Biochemist: The target is an ankyrin repeat domain-containing protein from Gammaproteobacteria.

Target sequence: MNKTVKSEKKKGAERRQPSVTDEWWSDERIRTFLSLESSAHDAPDFHILSKAYRGMVPEAFARFINFFVADGRNINEKNYHGETILKIVSEHKNSGEYAEILKQAGAEK

Starting minibinder: GILVVELDGADKDQTFMAIFLGADAALDALLEEGLEEASVELLINGKTYRVTHEREDDELFSTISMDGESFRYEVNYDDPSIDPKYIDAFIQ

Modelled complex:
């Protein structure tokens, strides 16, 4: 069994210690993700789902999914490998909350 | 390589989105190309932000910095993501 040693490395010189806590997300910031339709060769609804998943805490993601579905977008759109977002998320060990949010909104593997 | 992004006249949410998208693109490049390190540099409203992702001893770390201040945090290698609180710490 490998021993895990936490590395405490120095921050940059003159670093201040601001409070770092999760910010409440406005509906406006959440809706900004729905405007991410610039990729020409990605599936557009999958692209948006993937970005939201990688950038939002579960509370914000749940609200995002409600907006996503209300806009009539396709929660089951597949990427170029034929995978839905739920398929990908379900393979991640610590993403059970995200998987449940997706399932309740009609996502399929 | 370093991906450079320039944006003027951005409000807080536009700044957040630009940093997030740049950071995520660099992370995707690191993961898909098998790189040891990938960075993005953003010039937003006259301030320089830098996000660097790096592999270290089978762990993955992200560093976000602005003008000499930085935060470094560990990224879950099996489910890599961009932690938004470290972006918000700089754009307040």
């Amino acid at each position: 069994m490998n021993k895990t040693v936490k590395s405490e490395k120095k921050k940059g010189a003159e670093r201040r210690q601001p409070s770092v806590t999760d910010e409440w997300w406005s509906d406006e910031r959440i809706r900004t993700f729905l405007s991410l339709e610039s990729s020409a060769h990605d599936a557009p609804d999958f692209h948006i789902l993937s970005k939201a998943y990688r950038g939002m805490v579960p509370e914000a993601f749940a609200r995002f999914i409600n907006f996503f579905v209300a806009d009539g977008r396709n929660i089951n759109e597949k990427n170029y490998h034929g995978e839905t977002i739920l398929k990908i998320v379900s393979e991640h060990k610590n993403s059970g909350e995200y998987a449940e949010i997706l399932k309740q909104a009609g996502a399929e593997k | 390589g370093i991906l450079v992004v320039e944006l003027d006249g951005a409000d807080k949410d536009q700044t957040f989105m630009a940093i997030f998208l740049g950071a995520d693109a660099a992370l995707d490049a690191l993961l898909e190309e098998g790189l040891e390190e990938a960075s993005v540099e953003l010039l937003i409203n006259g301030k320089t932000y830098r996000v660097t992702h790096e592999r270290e001893d089978d762990e993955l770390f992200s560093t976000i910095s602005m003008d000499g201040e930085s935060f470094r945090y560990e990224v879950n290698y099996d489910d890599p993501s961009i932690d938004p609180k470290y972006i918000d710490a700089f754009i307040q």

All binding effects and structures here come from computation rather than measurement. What happens with F20E and P80G?

Structural biologist: The binder's Phe20, in helix 1, rests against target Phe33, Lys51, Arg54 and Gly55, while loop residue Pro80 grazes Arg54. Computed binding goes down sharply, leaving no reliable pose. A charge probably suits that aromatic site poorly, though glycine could also loosen the loop.

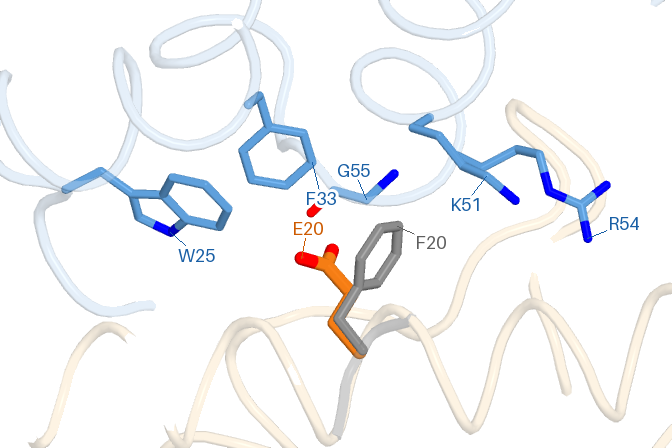
F20E overlaid on the earlier pose near target Phe33, Lys51 and Arg54, with the old side chain gray, the new orange and target residues blue. Only one of the repeated predictions is pictured each time, with dashes for its possible hydrogen bonds; the text follows the consensus of the predictions, so the two can differ.

Biochemist: What about M17I with E69K?

Structural biologist: Met17, in helix 1, nestles against target Thr32, Phe33 and Leu36; Glu69, in strand 5, brushes target Glu14 and Arg16. The design is far inferior by the score. Its placement is uncertain, and either substitution could be responsible.

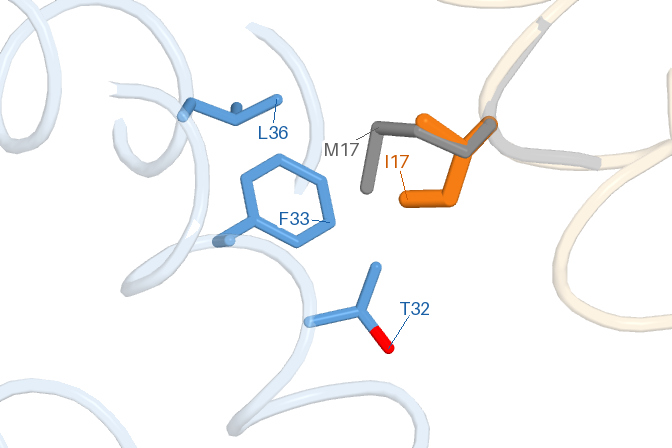
M17I overlaid on the earlier pose beside target Thr32, Phe33 and Leu36.

Biochemist: And M17H alone?

Structural biologist: Replacing that same methionine sends computed binding steeply down, with no dependable docking. A rigid, polar ring is probably a poor match for this largely hydrophobic patch.

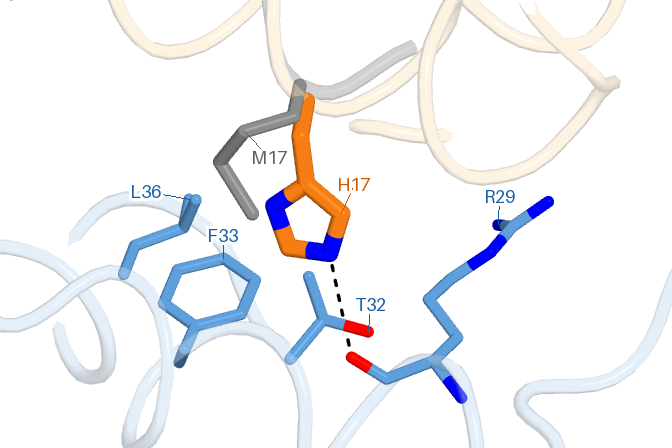
M17H near target Arg29, Thr32, Phe33 and Leu36.

Biochemist: How does M17V fare?

Structural biologist: With valine facing those residues, the design is much inferior by the score and its pose is unresolved. Hydrophobicity alone seems insufficient; methionine's reach and flexibility probably matter.

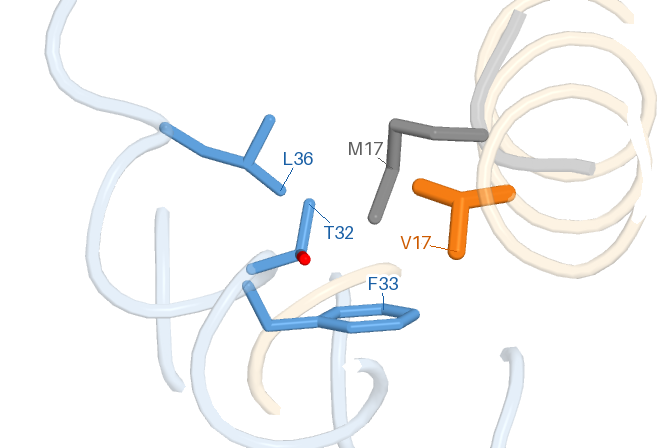
M17V overlaid on the earlier pose beside target Thr32, Phe33 and Leu36.

Biochemist: What does S70T do?

Structural biologist: Ser70, in strand 5, only skims target Arg15. Computed binding goes down. Threonine skims Arg16 and Gln17 as the binder shifts, and hydrogen bonds from binder Asp79 to target His92 and Ile82 to target Arg54 disappear. Those distant losses may explain the drop.

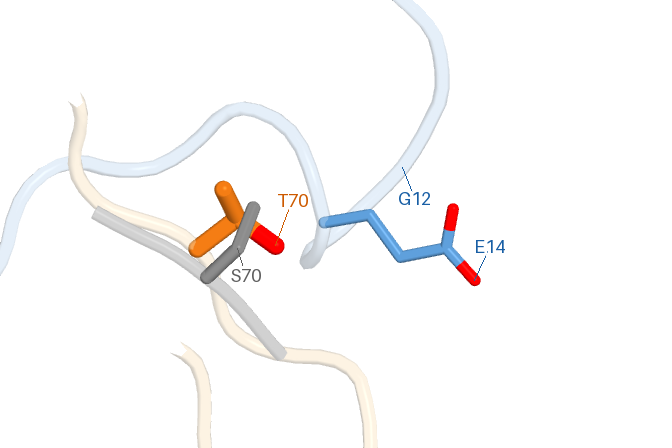
S70T near target Gly12 and Glu14.

Biochemist: And F16D?

Structural biologist: Phe16, in helix 1, lies against target Trp25 and Arg29. The result is far inferior by the score. Aspartate meets target Trp24 and forms a salt bridge with Arg29, but the helix moves, separating Met17 from target Thr32. The charge pair apparently cannot replace the ring's packing.

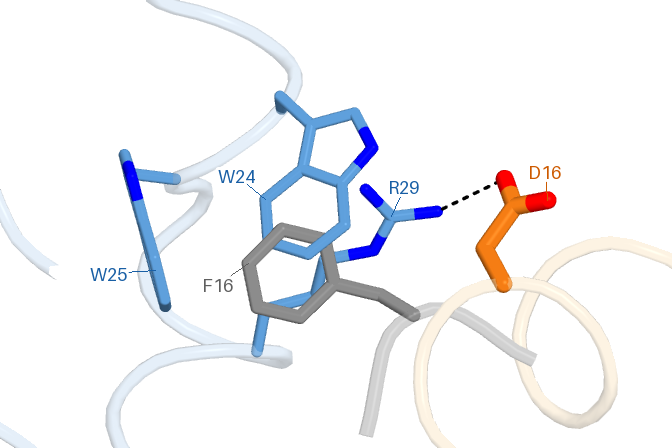
F16D beside target Trp24, Trp25 and Arg29.

Biochemist: What comes of V75I with S81I?

Structural biologist: Val75, in strand 5, has no consistent target partner; loop residue Ser81 touches target Arg54. Computed binding goes up, making this the incumbent. Ile75 still lacks a partner, whereas Ile81 reaches target Tyr53, Arg54 and Tyr98. In the shifted pose, Pro84 also meets target Val57. Nonpolar contact with the tyrosines plausibly helps, although neither substitution is isolated.

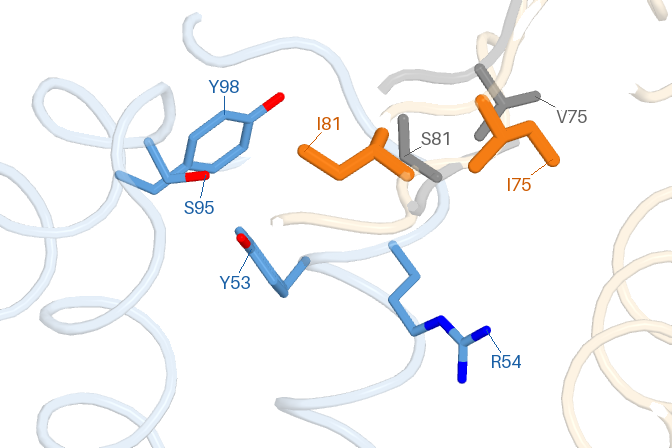
S81I and V75I, with target Tyr53, Arg54, Ser95 and Tyr98.

Biochemist: How about F20W with D79R?

Structural biologist: Phe20 occupies its site by target Phe33. Loop residue Asp79 touches target His92 and Asn94, hydrogen-bonding to Asn94's backbone and Ser95. Computed binding goes down heavily. Trp20 lacks the Arg54 contact, Arg79 hydrogen-bonds to target Tyr98 and the Tyr53 and Met56 backbones, and Ile81 loses Tyr53. Either larger side chain might displace the binder.

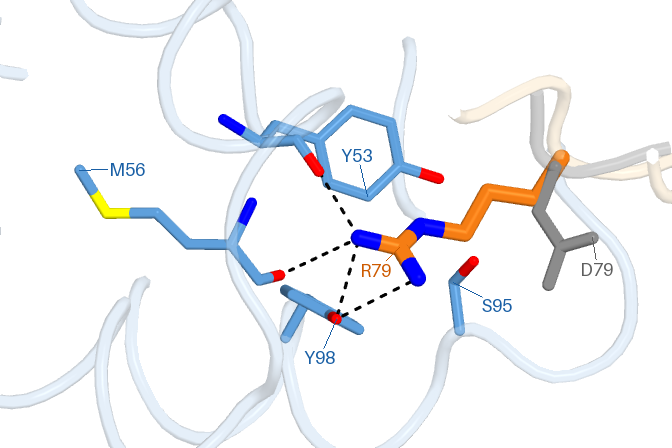
D79R near target Tyr53, Met56, Ser95 and Tyr98, with the old binder overlaid on the new pose.

Biochemist: What about P80A?

Structural biologist: Pro80's backbone hydrogen-bonds to target Arg54. The design is superior by the score and becomes the incumbent. Alanine keeps that bond, while the binder resettles, bringing Asp78 against target His92, and Ser70 and Phe71 to target Arg16. Releasing proline's ring constraint may let the loop sit better, though the earlier glycine, paired with F20E, cannot confirm this.

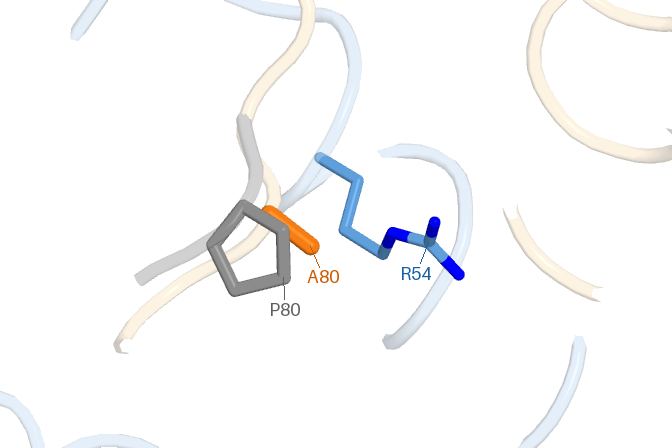
P80A beside target Arg54, with the old binder overlaid on the new pose.

Biochemist: And G1S with F71V?

Structural biologist: Gly1, at the binder's tip, makes no lasting contact; Phe71, in strand 5, covers target Arg16, Gln17 and Pro18. Up goes computed binding, and both substitutions join the incumbent. Ser1 remains free and Val71 merely brushes target Val20, but Glu69 gains target Pro18 and Ser70 pairs backbone to backbone with Arg16. Less bulk may let the strand approach, though the credit cannot be divided.

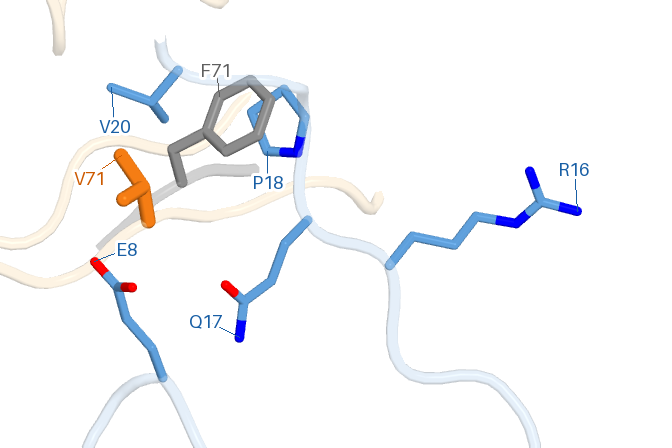
F71V near target Arg16, Gln17, Pro18 and Val20.

Biochemist: What happens with D79P and I81F?

Structural biologist: Asp79 now leans on target His92, and Ile81 on Tyr53, Arg54 and Tyr98. The pair is inferior by the score. Pro79 touches Tyr53 and His92, while Phe81 lies along target Arg54 through Val57, leaving both tyrosines. Asp78's backbone bond to His92 also breaks. Lost tyrosine packing or a stiffer loop could be the cost.

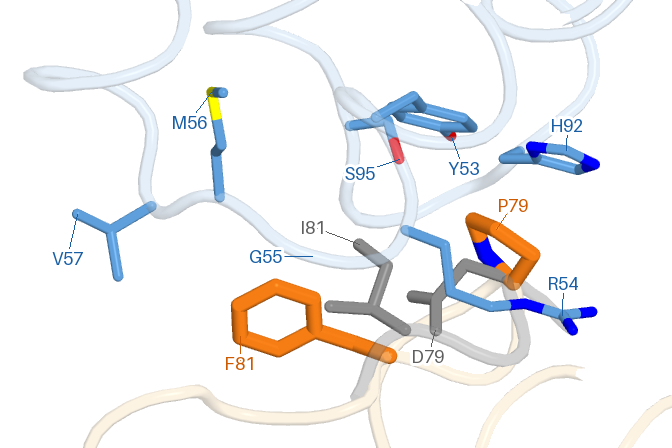
I81F and D79P near target Tyr53, Arg54, Val57 and His92.

Biochemist: And M17Y with E59K?

Structural biologist: Met17 sits against target Thr32, Phe33 and Leu36; Glu59, in strand 4, has no regular target contact. Computed binding goes far down, and no trustworthy pose emerges. Tyrosine may fit poorly where flexible methionine settles, but the charge reversal could contribute.

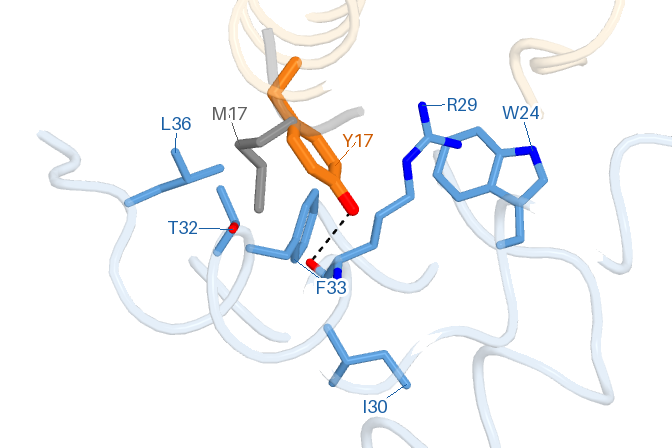
M17Y near target Arg29, Thr32, Phe33 and Leu36.

Biochemist: What of D13E with D79F?

Structural biologist: Asp13, in helix 1, forms a salt bridge with target Arg29, and Asp79 touches target His92. By the score, this is greatly inferior. Glu13 keeps the bridge, but Phe79 moves to target Tyr98, while Phe16 loses target Phe33 and Phe20 loses Lys51. Either substitution may pull the helix out of position.

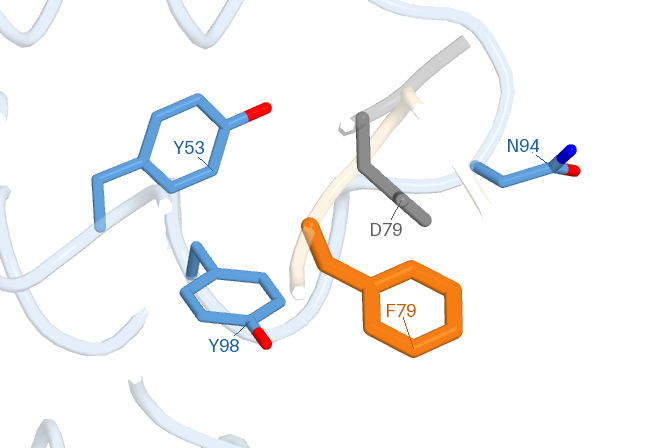
D79F near target Tyr53, Asn94 and Tyr98, with the old binder overlaid on the new pose.

Biochemist: How do F61L and P84L fare?

Structural biologist: Phe61, in strand 4, has no stable target contact; Pro84, in helix 2, fits against target Trp25, Gly55 and Val57. Computed binding goes down a long way. Leu61 gains no partner, Leu84 misses Val57, and Ser70's backbone pairing vanishes. Proline's compact shape may matter, or Phe61 may support the binder's fold.

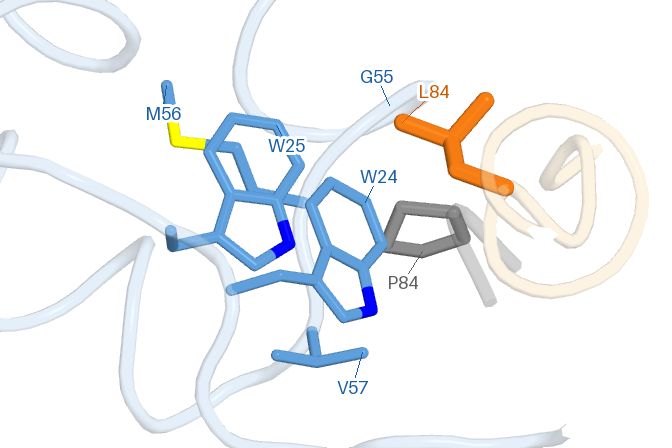
P84L near target Trp25, Gly55 and Val57.

Biochemist: And I81P?

Structural biologist: Ile81 spans target Tyr53, Arg54 and Tyr98. Proline is far inferior by the score. It retains only Arg54, and the shifted binder loses Ser70's pairing too. Like serine and phenylalanine, it misses the tyrosines, suggesting that reaching them matters.

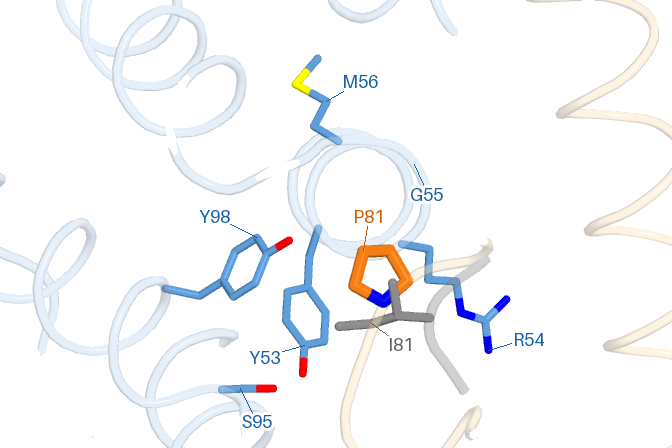
I81P beside target Tyr53, Arg54 and Tyr98.

Biochemist: What does R72L do?

Structural biologist: Arg72, in strand 5, just grazes target Val5. Computed binding goes down substantially. Leucine brushes target Lys10, Arg15 and Gln17, and the binder moves, losing backbone bonds from Ser70 to target Arg16 and Asp78 to His92. Arginine's own faint contact does not explain so large an effect.

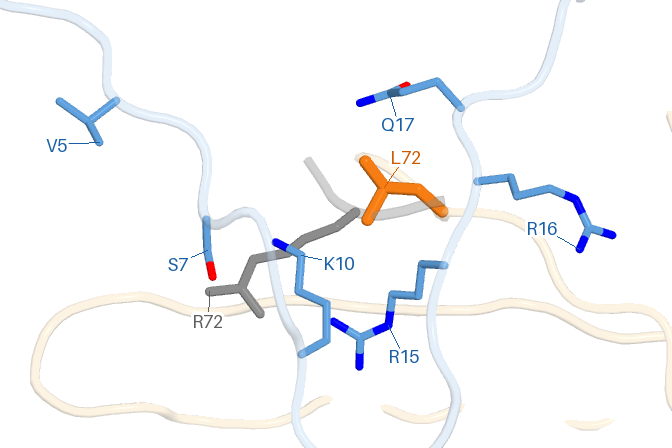
R72L near target Val5, Lys10, Arg15 and Gln17.

Biochemist: Which design is best overall?

Structural biologist: The one carrying G1S, F71V, V75I, P80A and S81I. It is far superior to the start by the score, with a confidently predicted interface.

Final sequence: SILVVELDGADKDQTFMAIFLGADAALDALLEEGLEEASVELLINGKTYRVTHEREDDELFSTISMDGESVRYEINYDDAIIDPKYIDAFIQ

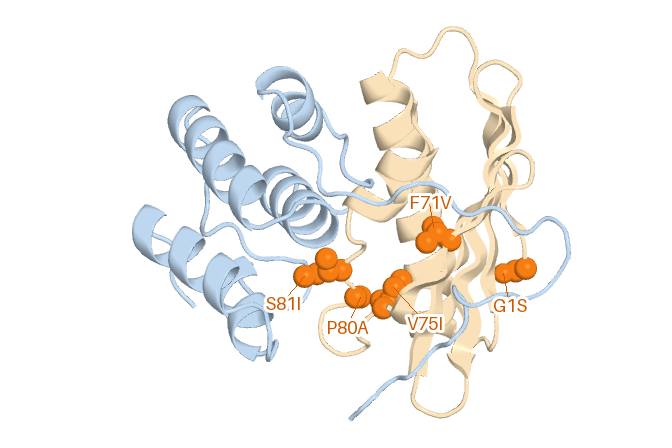
The final complex, with the target pale blue, the binder pale orange and substituted side chains as orange spheres.

Biochemist: So what does this target want from a binder?

Structural biologist: The predictions favor a hydrophobic face on helix 1, with phenylalanines at 16 and 20 and flexible Met17 covering target Trp25, Phe33 and Leu36. Acidic residues flank it: Asp13 pairs with target Arg29, and Asp24 and Asp28, never varied, with Lys51 and Arg54.

In the binder's loop, they favor alanine at 80 and isoleucine at 81, reaching target Tyr53 and Tyr98, with backbone bonds to Arg54 and His92 preserved. Asp79, Pro84 and a small side chain at 71 also look preferable, though that evidence comes from paired substitutions. Strand 5 does best with Ser70 paired to target Arg16 and Arg72 retained.

The predictions argue against acidic replacements for the helix's phenylalanines, branched or ring-bearing residues at 17, and proline at 81.